Q: What is the target?

A: An immunity protein 45 domain-containing protein, possibly just one domain of it. The binder is a nanobody.

Q: Where is the site, given these starting sequences?

Target: MVKLIDFKENNICRGMVLRCKGKYPYEAIVDFLVCETPDSGAKTFQLIVISGFKAGAKYYQFPEESLPKDRSRYGLSTYWLRDNWYKYGYIDCPLEDVYIYESQVPTKFEL

Nanobody: EVQLVESGGGLVQAGGSLRLSCAASGFTSDNWRATWYRQAPGKEREWVAAINEDSSTRYADSVKGRFTISRDNSKNTVYLQMNSLKPEDTAVYYCNVLLWDSGGRLSEYWGQGTQVTVSS

Modelled complex:
Amino acid sequence: MVKLIDFKENNICRGMVLRCKGKYPYEAIVDFLVCETPDSGAKTFQLIVISGFKAGAKYYQFPEESLPKDRSRYGLSTYWLRDNWYKYGYIDCPLEDVYIYESQVPTKFEL
Amino acid sequence: EVQLVESGGGLVQAGGSLRLSCAASGFTSDNWRATWYRQAPGKEREWVAAINEDSSTRYADSVKGRFTISRDNSKNTVYLQMNSLKPEDTAVYYCNVLLWDSGGRLSEYWGQGTQVTVSS
């Protein structure tokens, strides 16, 4: 995983994870899954907690401005997220301490 | 319906103080964040101060130590105390509120703006 400030891709796809330093009510590490919000309104992204005691809890949706201006591109705009973390992110974690990685869910079925 | 009403702007001498208020109505959640922005004539709008849902605060370098943002959840109101005002603080000040519901759905609101003029 890499720091969000060092992430090279222009867009963050659904299924990517933002790892943050946590504060109460979260543990010392809190992981947010980037999820689609496929409502009847604007199709934006929302964070869902996937770590610790609060796993499954909804966190905040991002605004329409978080999407690429070129609507043929998919994903949360990386540049927008960096510029706007202080307002829309999990702001108890400074931007420079946020890491990004692809989910490590096991992909092989075992009984 | 959610409404934001800004107040407290006016004309003040350099070195003086003003207190801006942004009163929000139409919701009962404490899951909101507020940001004061300002825009001087011929300049881009710039952020000034922000306060999150747990009352932690951030300030632009140009106002640190002079401005204080605060909130009163019982009144759904955000304040900007502006001390040691300078002519370069002259601008229209805008209140911005982000509100998330229990499902994490975002709504964003802007006030109409209030003029602050600092004379030398």

A: Mainly on the target's helical Y86, K87 and Y88, the following loop through P94, and another loop from K58 to P63. It mixes aromatic surfaces with charged groups. Numbering is sequential along each chain, without an antibody scheme. All structures and binding outcomes here are computed, not measured.

Q: Each mutant alters the baseline, the best nanobody so far. Would swapping it for N52→H, in CDR2, improve predicted binding?

A: Yes, an improvement. Like asparagine, histidine rests against target I91, but it also hydrogen-bonds to the target's Y86 backbone. Binder Y37, W47 and A50 gain contacts with that tyrosine too, suggesting a closer fit around it. This becomes the baseline.

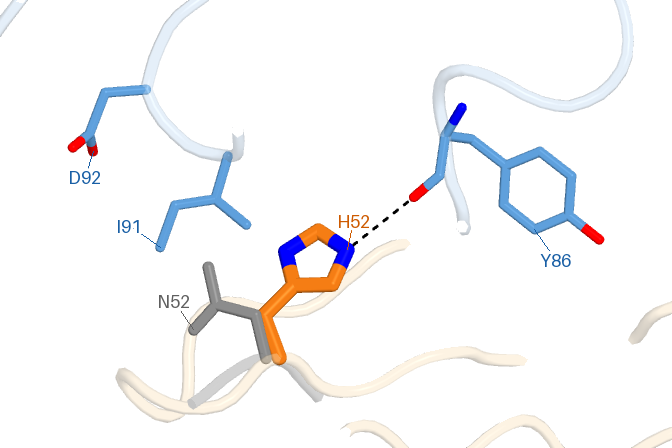
N52→H beside target Y86, I91 and D92, with the old side chain gray, the new one orange and target residues blue. Only one of the repeated predictions is pictured each time, with dashes for its possible hydrogen bonds; only those that persist from model to model count as bonds in the text.

Q: Would T35→V + D54→R + L106→Y, one in each CDR, strengthen the modelled grip?

A: Yes, it strengthens, and all three carry forward. Valine nestles against target Y86 and K87, which threonine only grazed. Arginine removes a negative charge near target D92. Tyrosine keeps leucine's contact with target Y88, though not those with Q61 and P63. Binder S56 and R58 gain contacts with target D92 and P94, while H52 loses its backbone bond. Better packing and less repulsion may both help, but no substitution can take sole credit.

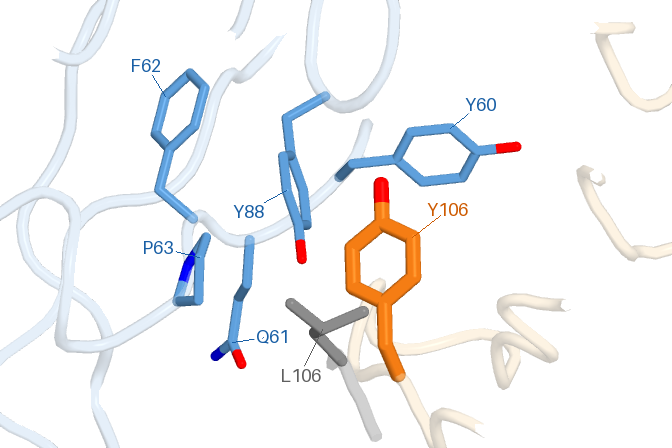
L106→Y with target Y60, Q61, P63 and Y88.

Q: After A50→K + G103→Q + G104→M, does the nanobody bind more or less avidly?

A: Far less avidly, the prediction suggests, with no reliable binding arrangement. Binder A50 in CDR2 lay just beside target Y86, and G104 in CDR3 paired backbone to backbone with target Q61. Larger side chains could crowd these spots, and losing both glycines restricts the loop, but the causes cannot be separated.

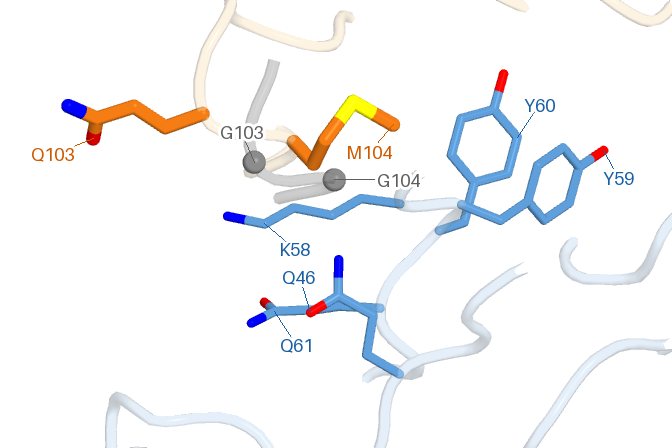
G103→Q + G104→M laid onto the baseline pose, near target Q46, Y60 and Q61.

Q: Does R33→H, in CDR1, sacrifice predicted binding strength?

A: Yes, strength is sacrificed. Arginine lies against target Y60 and hydrogen-bonds to Y59 and the backbones of K87 and G89. Histidine retains only the K87 bond, probably because it lacks the reach and the multiple donors to bridge both stretches of the target.

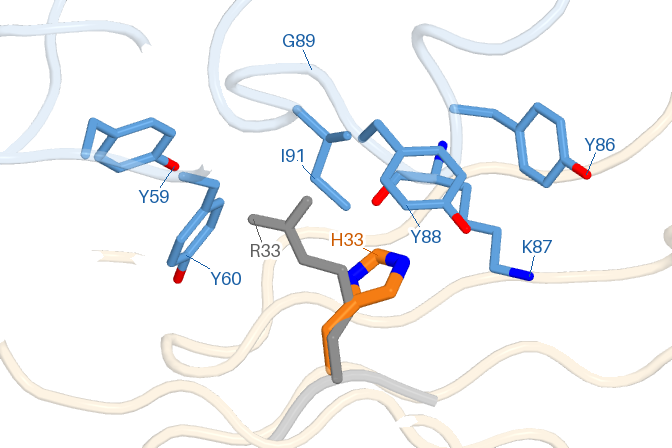
R33→H among target Y59, Y60, K87 and G89.

Q: If R105→E were made in CDR3, would the nanobody lose grip?

A: Yes, its grip is predicted to loosen. Arginine forms a salt bridge with target D39, whereas glutamate merely brushes target S40 and Q61. Reversing the charge near an aspartate is the likely cost.

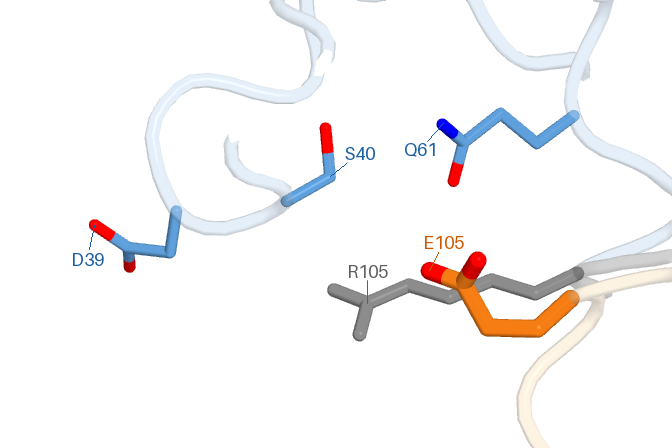
R105→E near target D39, S40 and Q61.

Q: What is the expected affinity change for S56→V + N96→E + L98→W?

A: A large decrease, and the complex cannot be modelled with confidence. In CDR2, valine lacks the hydroxyl serine offered target D92. In CDR3, N96 hydrogen-bonded to target K87, and L98 fitted against K87 and Y88. Glutamate might seem to suit a lysine, but it is longer than asparagine and arrives beside a bulky tryptophan. Any of the three could be responsible.

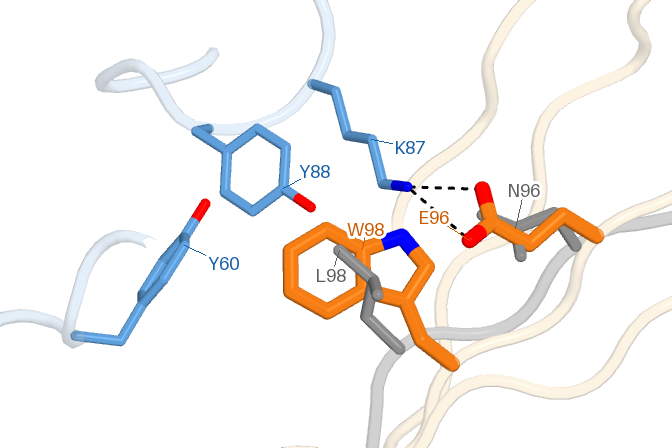
N96→E + L98→W with target Y60, K87 and Y88.

Q: Would replacing the baseline with I51→G + R54→N + L98→I improve predicted binding?

A: No, a setback. In CDR2, glycine loses a marginal contact with target I91, while asparagine gains a hydrogen bond to target D92. In CDR3, isoleucine touches target K87 and Y88 as leucine did. Binder W100 gains contacts, but R58 and Y106 lose theirs with target P94 and Y88. These trades do not clearly explain the decline; glycine may loosen CDR2.

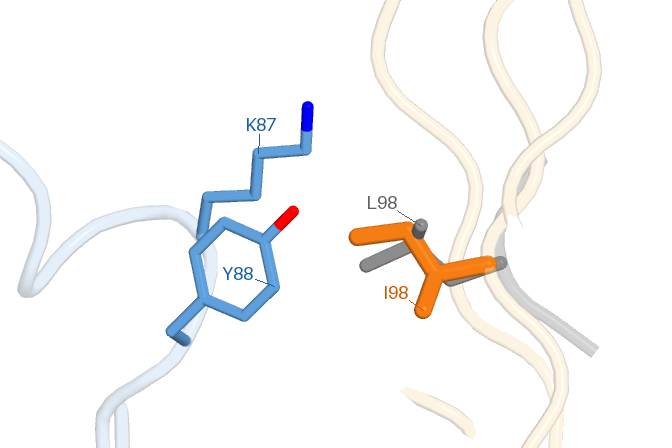
L98→I beside target K87 and Y88.

Q: Would V35→G, in CDR1, strengthen the modelled grip?

A: No, it weakens it greatly, leaving no dependable pose. Valine supplies a compact nonpolar surface against target Y86 and K87. Glycine probably leaves a cavity there and may also destabilize the nanobody's strand.

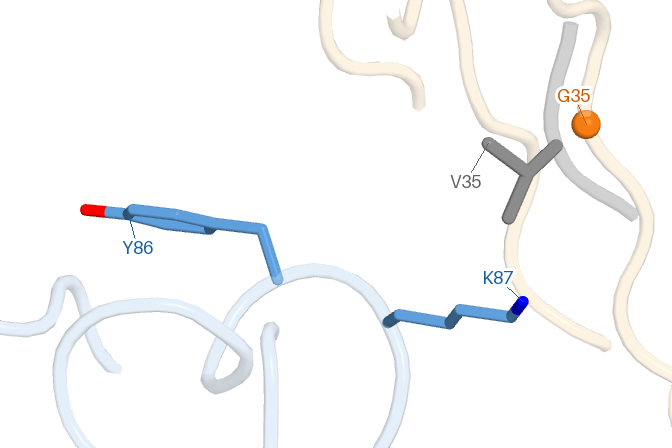
V35→G beside target Y86 and K87.

Q: After N96→P + Y106→H + E108→Q, all in CDR3, is binding more or less avid?

A: Much less avid in the prediction, and the placement is uncertain. Proline cannot reproduce asparagine's hydrogen bond to target K87, and glutamine cannot keep glutamate's salt bridge to it. Histidine offers target Y88 a smaller ring. Disturbing two partners of one lysine is a plausible cause, as is proline's backbone constraint.

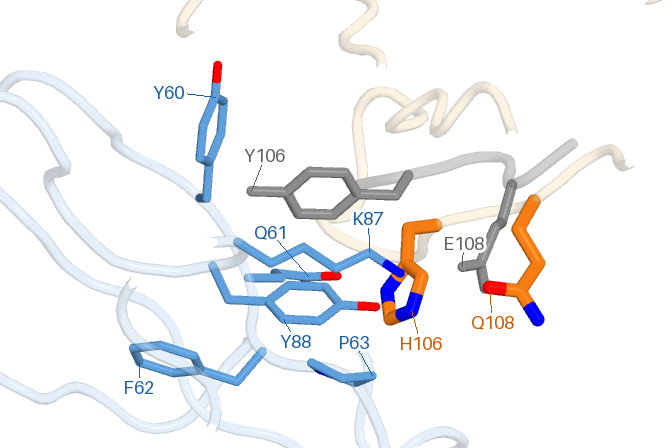
Y106→H + E108→Q laid onto the baseline pose, near target P63, K87 and Y88.

Q: Does H52→R, in CDR2, sacrifice predicted strength?

A: Yes, heavily, and no convincing complex emerges. Histidine sat against target I91, as asparagine had before. A long, charged arginine may not fit there, particularly near the binder's own R33 and R54.

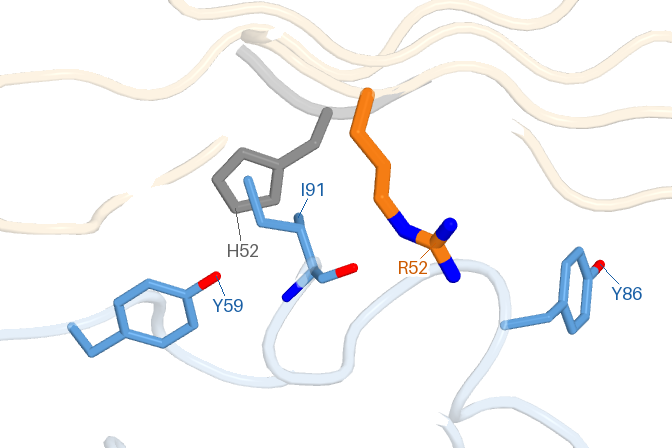
H52→R near target Y59, Y86 and I91.

Q: Would R33→Y, in CDR1, cost the nanobody grip?

A: Yes, its predicted grip loosens drastically, with no trustworthy pose. A ring might seem suited to target Y59 and Y60, but one hydroxyl cannot replace arginine's spread of hydrogen bonds. Together with the histidine result, this suggests the position needs a flexible, far-reaching donor.

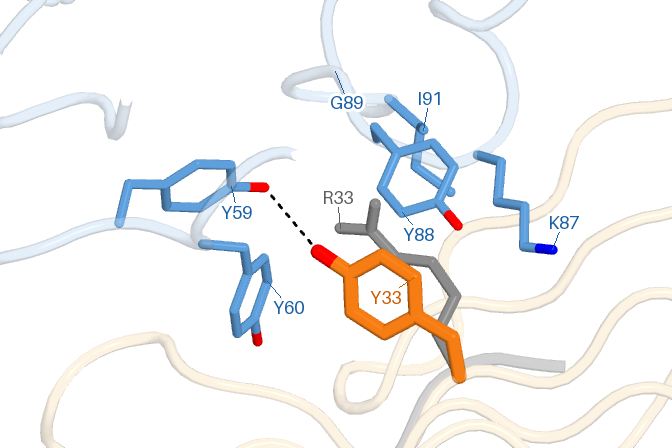
R33→Y among target Y59, Y60, K87 and G89.

Q: What affinity change is expected for V35→F + E53→V + N96→Y?

A: A steep decrease, without a settled binding mode. The substitutions in CDR1 and CDR3 put two large rings where smaller side chains met target K87, possibly overfilling that space. Valine in CDR2 also removes glutamate's hydrogen bond to target Y60. Their individual costs are unknown.

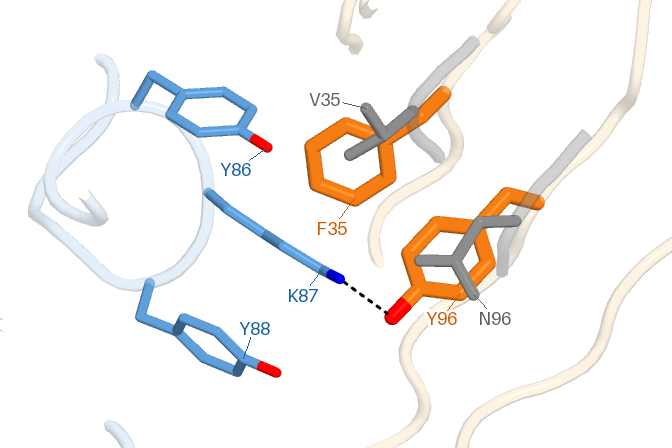
V35→F + N96→Y around target Y86, K87 and Y88.

Q: Would exchanging the baseline for H52→N, in CDR2, improve predicted binding?

A: Yes, an improvement, and it becomes the baseline. The restored asparagine keeps the contact with target I91 and now hydrogen-bonds to D92. Binder R54 gains a salt bridge to that aspartate, and W100 meets target Y88. Context probably explains the reversal: histidine's backbone bond has since disappeared, and asparagine now has arginine nearby at binder position 54 instead of an aspartate that repelled target D92.

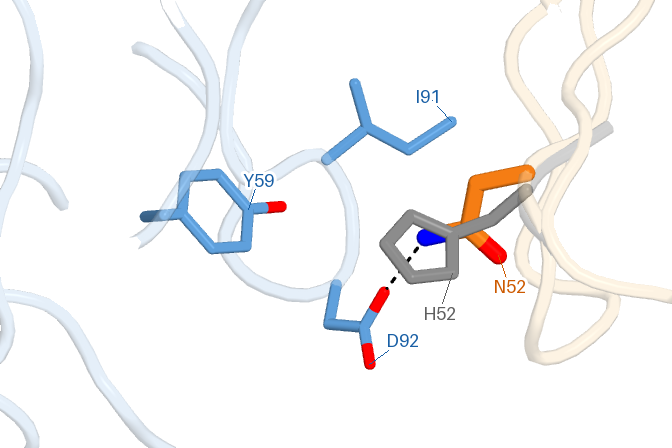
H52→N near target Y59, I91 and D92.

Q: Would V35→A + S56→H + G103→P, spanning all three CDRs, strengthen the modelled grip?

A: No, it weakens it sharply, and the pose is unresolved. Alanine offers less surface to target Y86 and K87, histidine replaces a small hydrogen-bonding partner of target D92, and proline constrains a backbone that bonded to target Q46. A gap at binder position 35 would fit the glycine result, but is not isolated here.

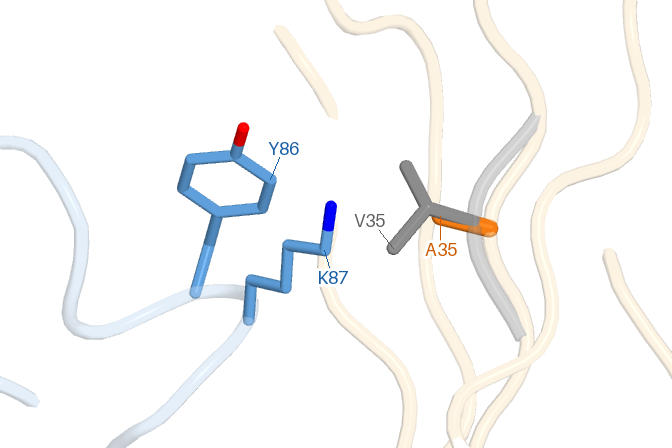
V35→A laid onto the baseline pose, beside target Y86 and K87.

Q: After R58→F, in CDR2, does the nanobody bind more or less avidly?

A: Far less avidly, by prediction. Arginine hydrogen-bonds to the target's I91 backbone and lies along I91 and P94. Phenylalanine contacts target Y86 instead, and binder S56 loses its packing against D92. An aromatic contact apparently cannot make up for releasing that target loop.

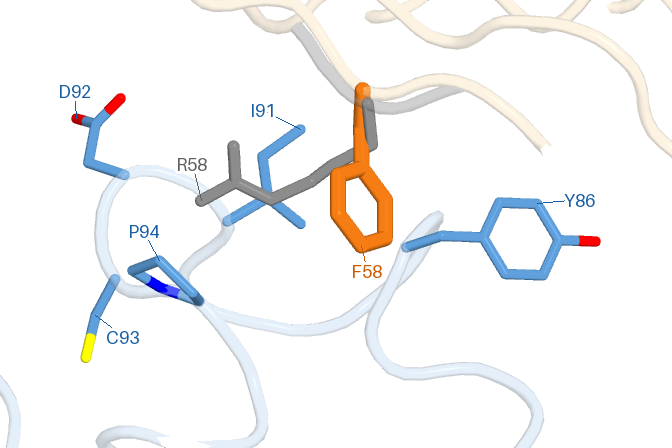
R58→F with target Y86, I91, D92 and P94.

Q: Does G103→S, in CDR3, sacrifice predicted strength?

A: No, strength is roughly preserved. Both residues hydrogen-bond to target Q46 through their backbone, so a small side chain seems tolerated without adding anything. The baseline keeps glycine.

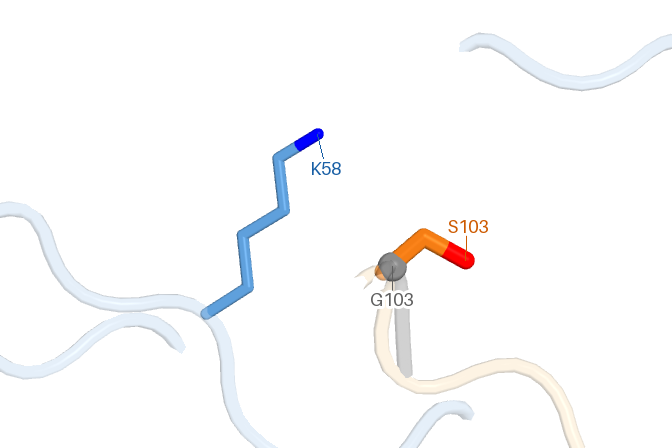
G103→S near target K58.

Q: If E108→Q were made in CDR3, would the nanobody lose grip?

A: Yes, its grip is expected to loosen. Glutamine hydrogen-bonds to target K87 and Y88 but gives up the salt bridge to K87, and binder W100 loses contact with Y88. Since the two side chains are similar in shape, charge is probably what matters.

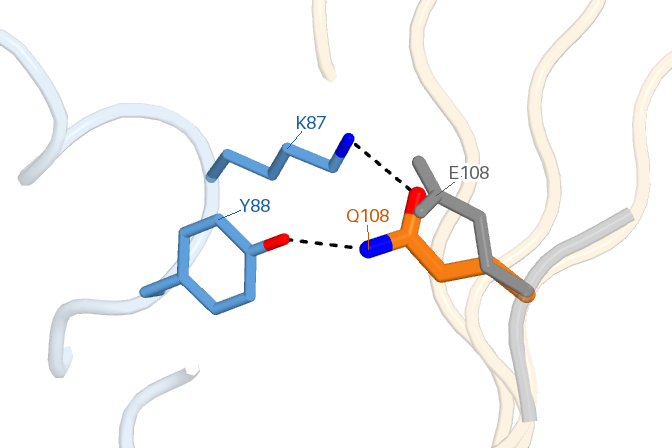
E108→Q beside target K87 and Y88.

Q: Which design is best overall?

A: The one carrying T35→V + D54→R + L106→Y, with N52 restored. It is predicted to bind far better than the start, through a confidently modelled interface.

Final nanobody: EVQLVESGGGLVQAGGSLRLSCAASGFTSDNWRAVWYRQAPGKEREWVAAINERSSTRYADSVKGRFTISRDNSKNTVYLQMNSLKPEDTAVYYCNVLLWDSGGRYSEYWGQGTQVTVSS

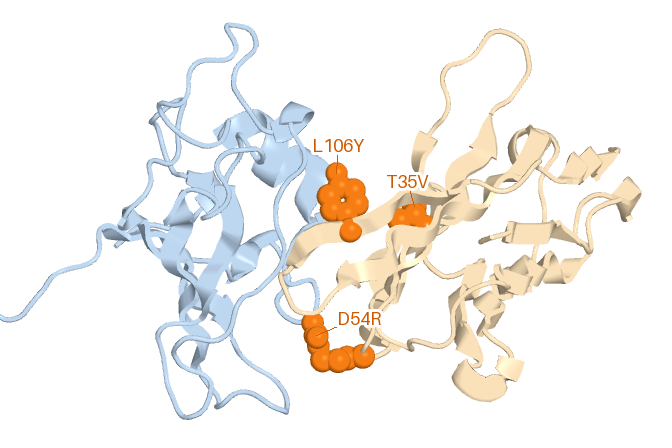
The final complex, with the target pale blue, the binder pale orange and side chains differing from the start as orange spheres.

Q: What does this target want from a binder?

A: The predictions favor a close fit around target Y86, K87 and Y88. That means a compact nonpolar side chain at binder position 35, hydrogen bonds from Y37 and N96, a negative charge at 108, and hydrophobic cover from L98, W100 and Y106.

They also favor arginine at three binder positions: 33 to bridge target Y59 and Y60 to the K87 and G89 backbones, 58 to hold the I91 to P94 loop, and 105 to pair with D39. Target D92 is best met by the binder's small polar N52 and S56 alongside positive R54. At the CDR3 tip, backbone bonds do the work, and position 103 accepts glycine or serine.

The predictions disfavor rings at binder positions 33 and 58, glycine at 35, arginine at 52, and reversing or removing the charges facing target D39 and K87. Added bulk around target K87 also looks risky, though that evidence comes only from combined substitutions.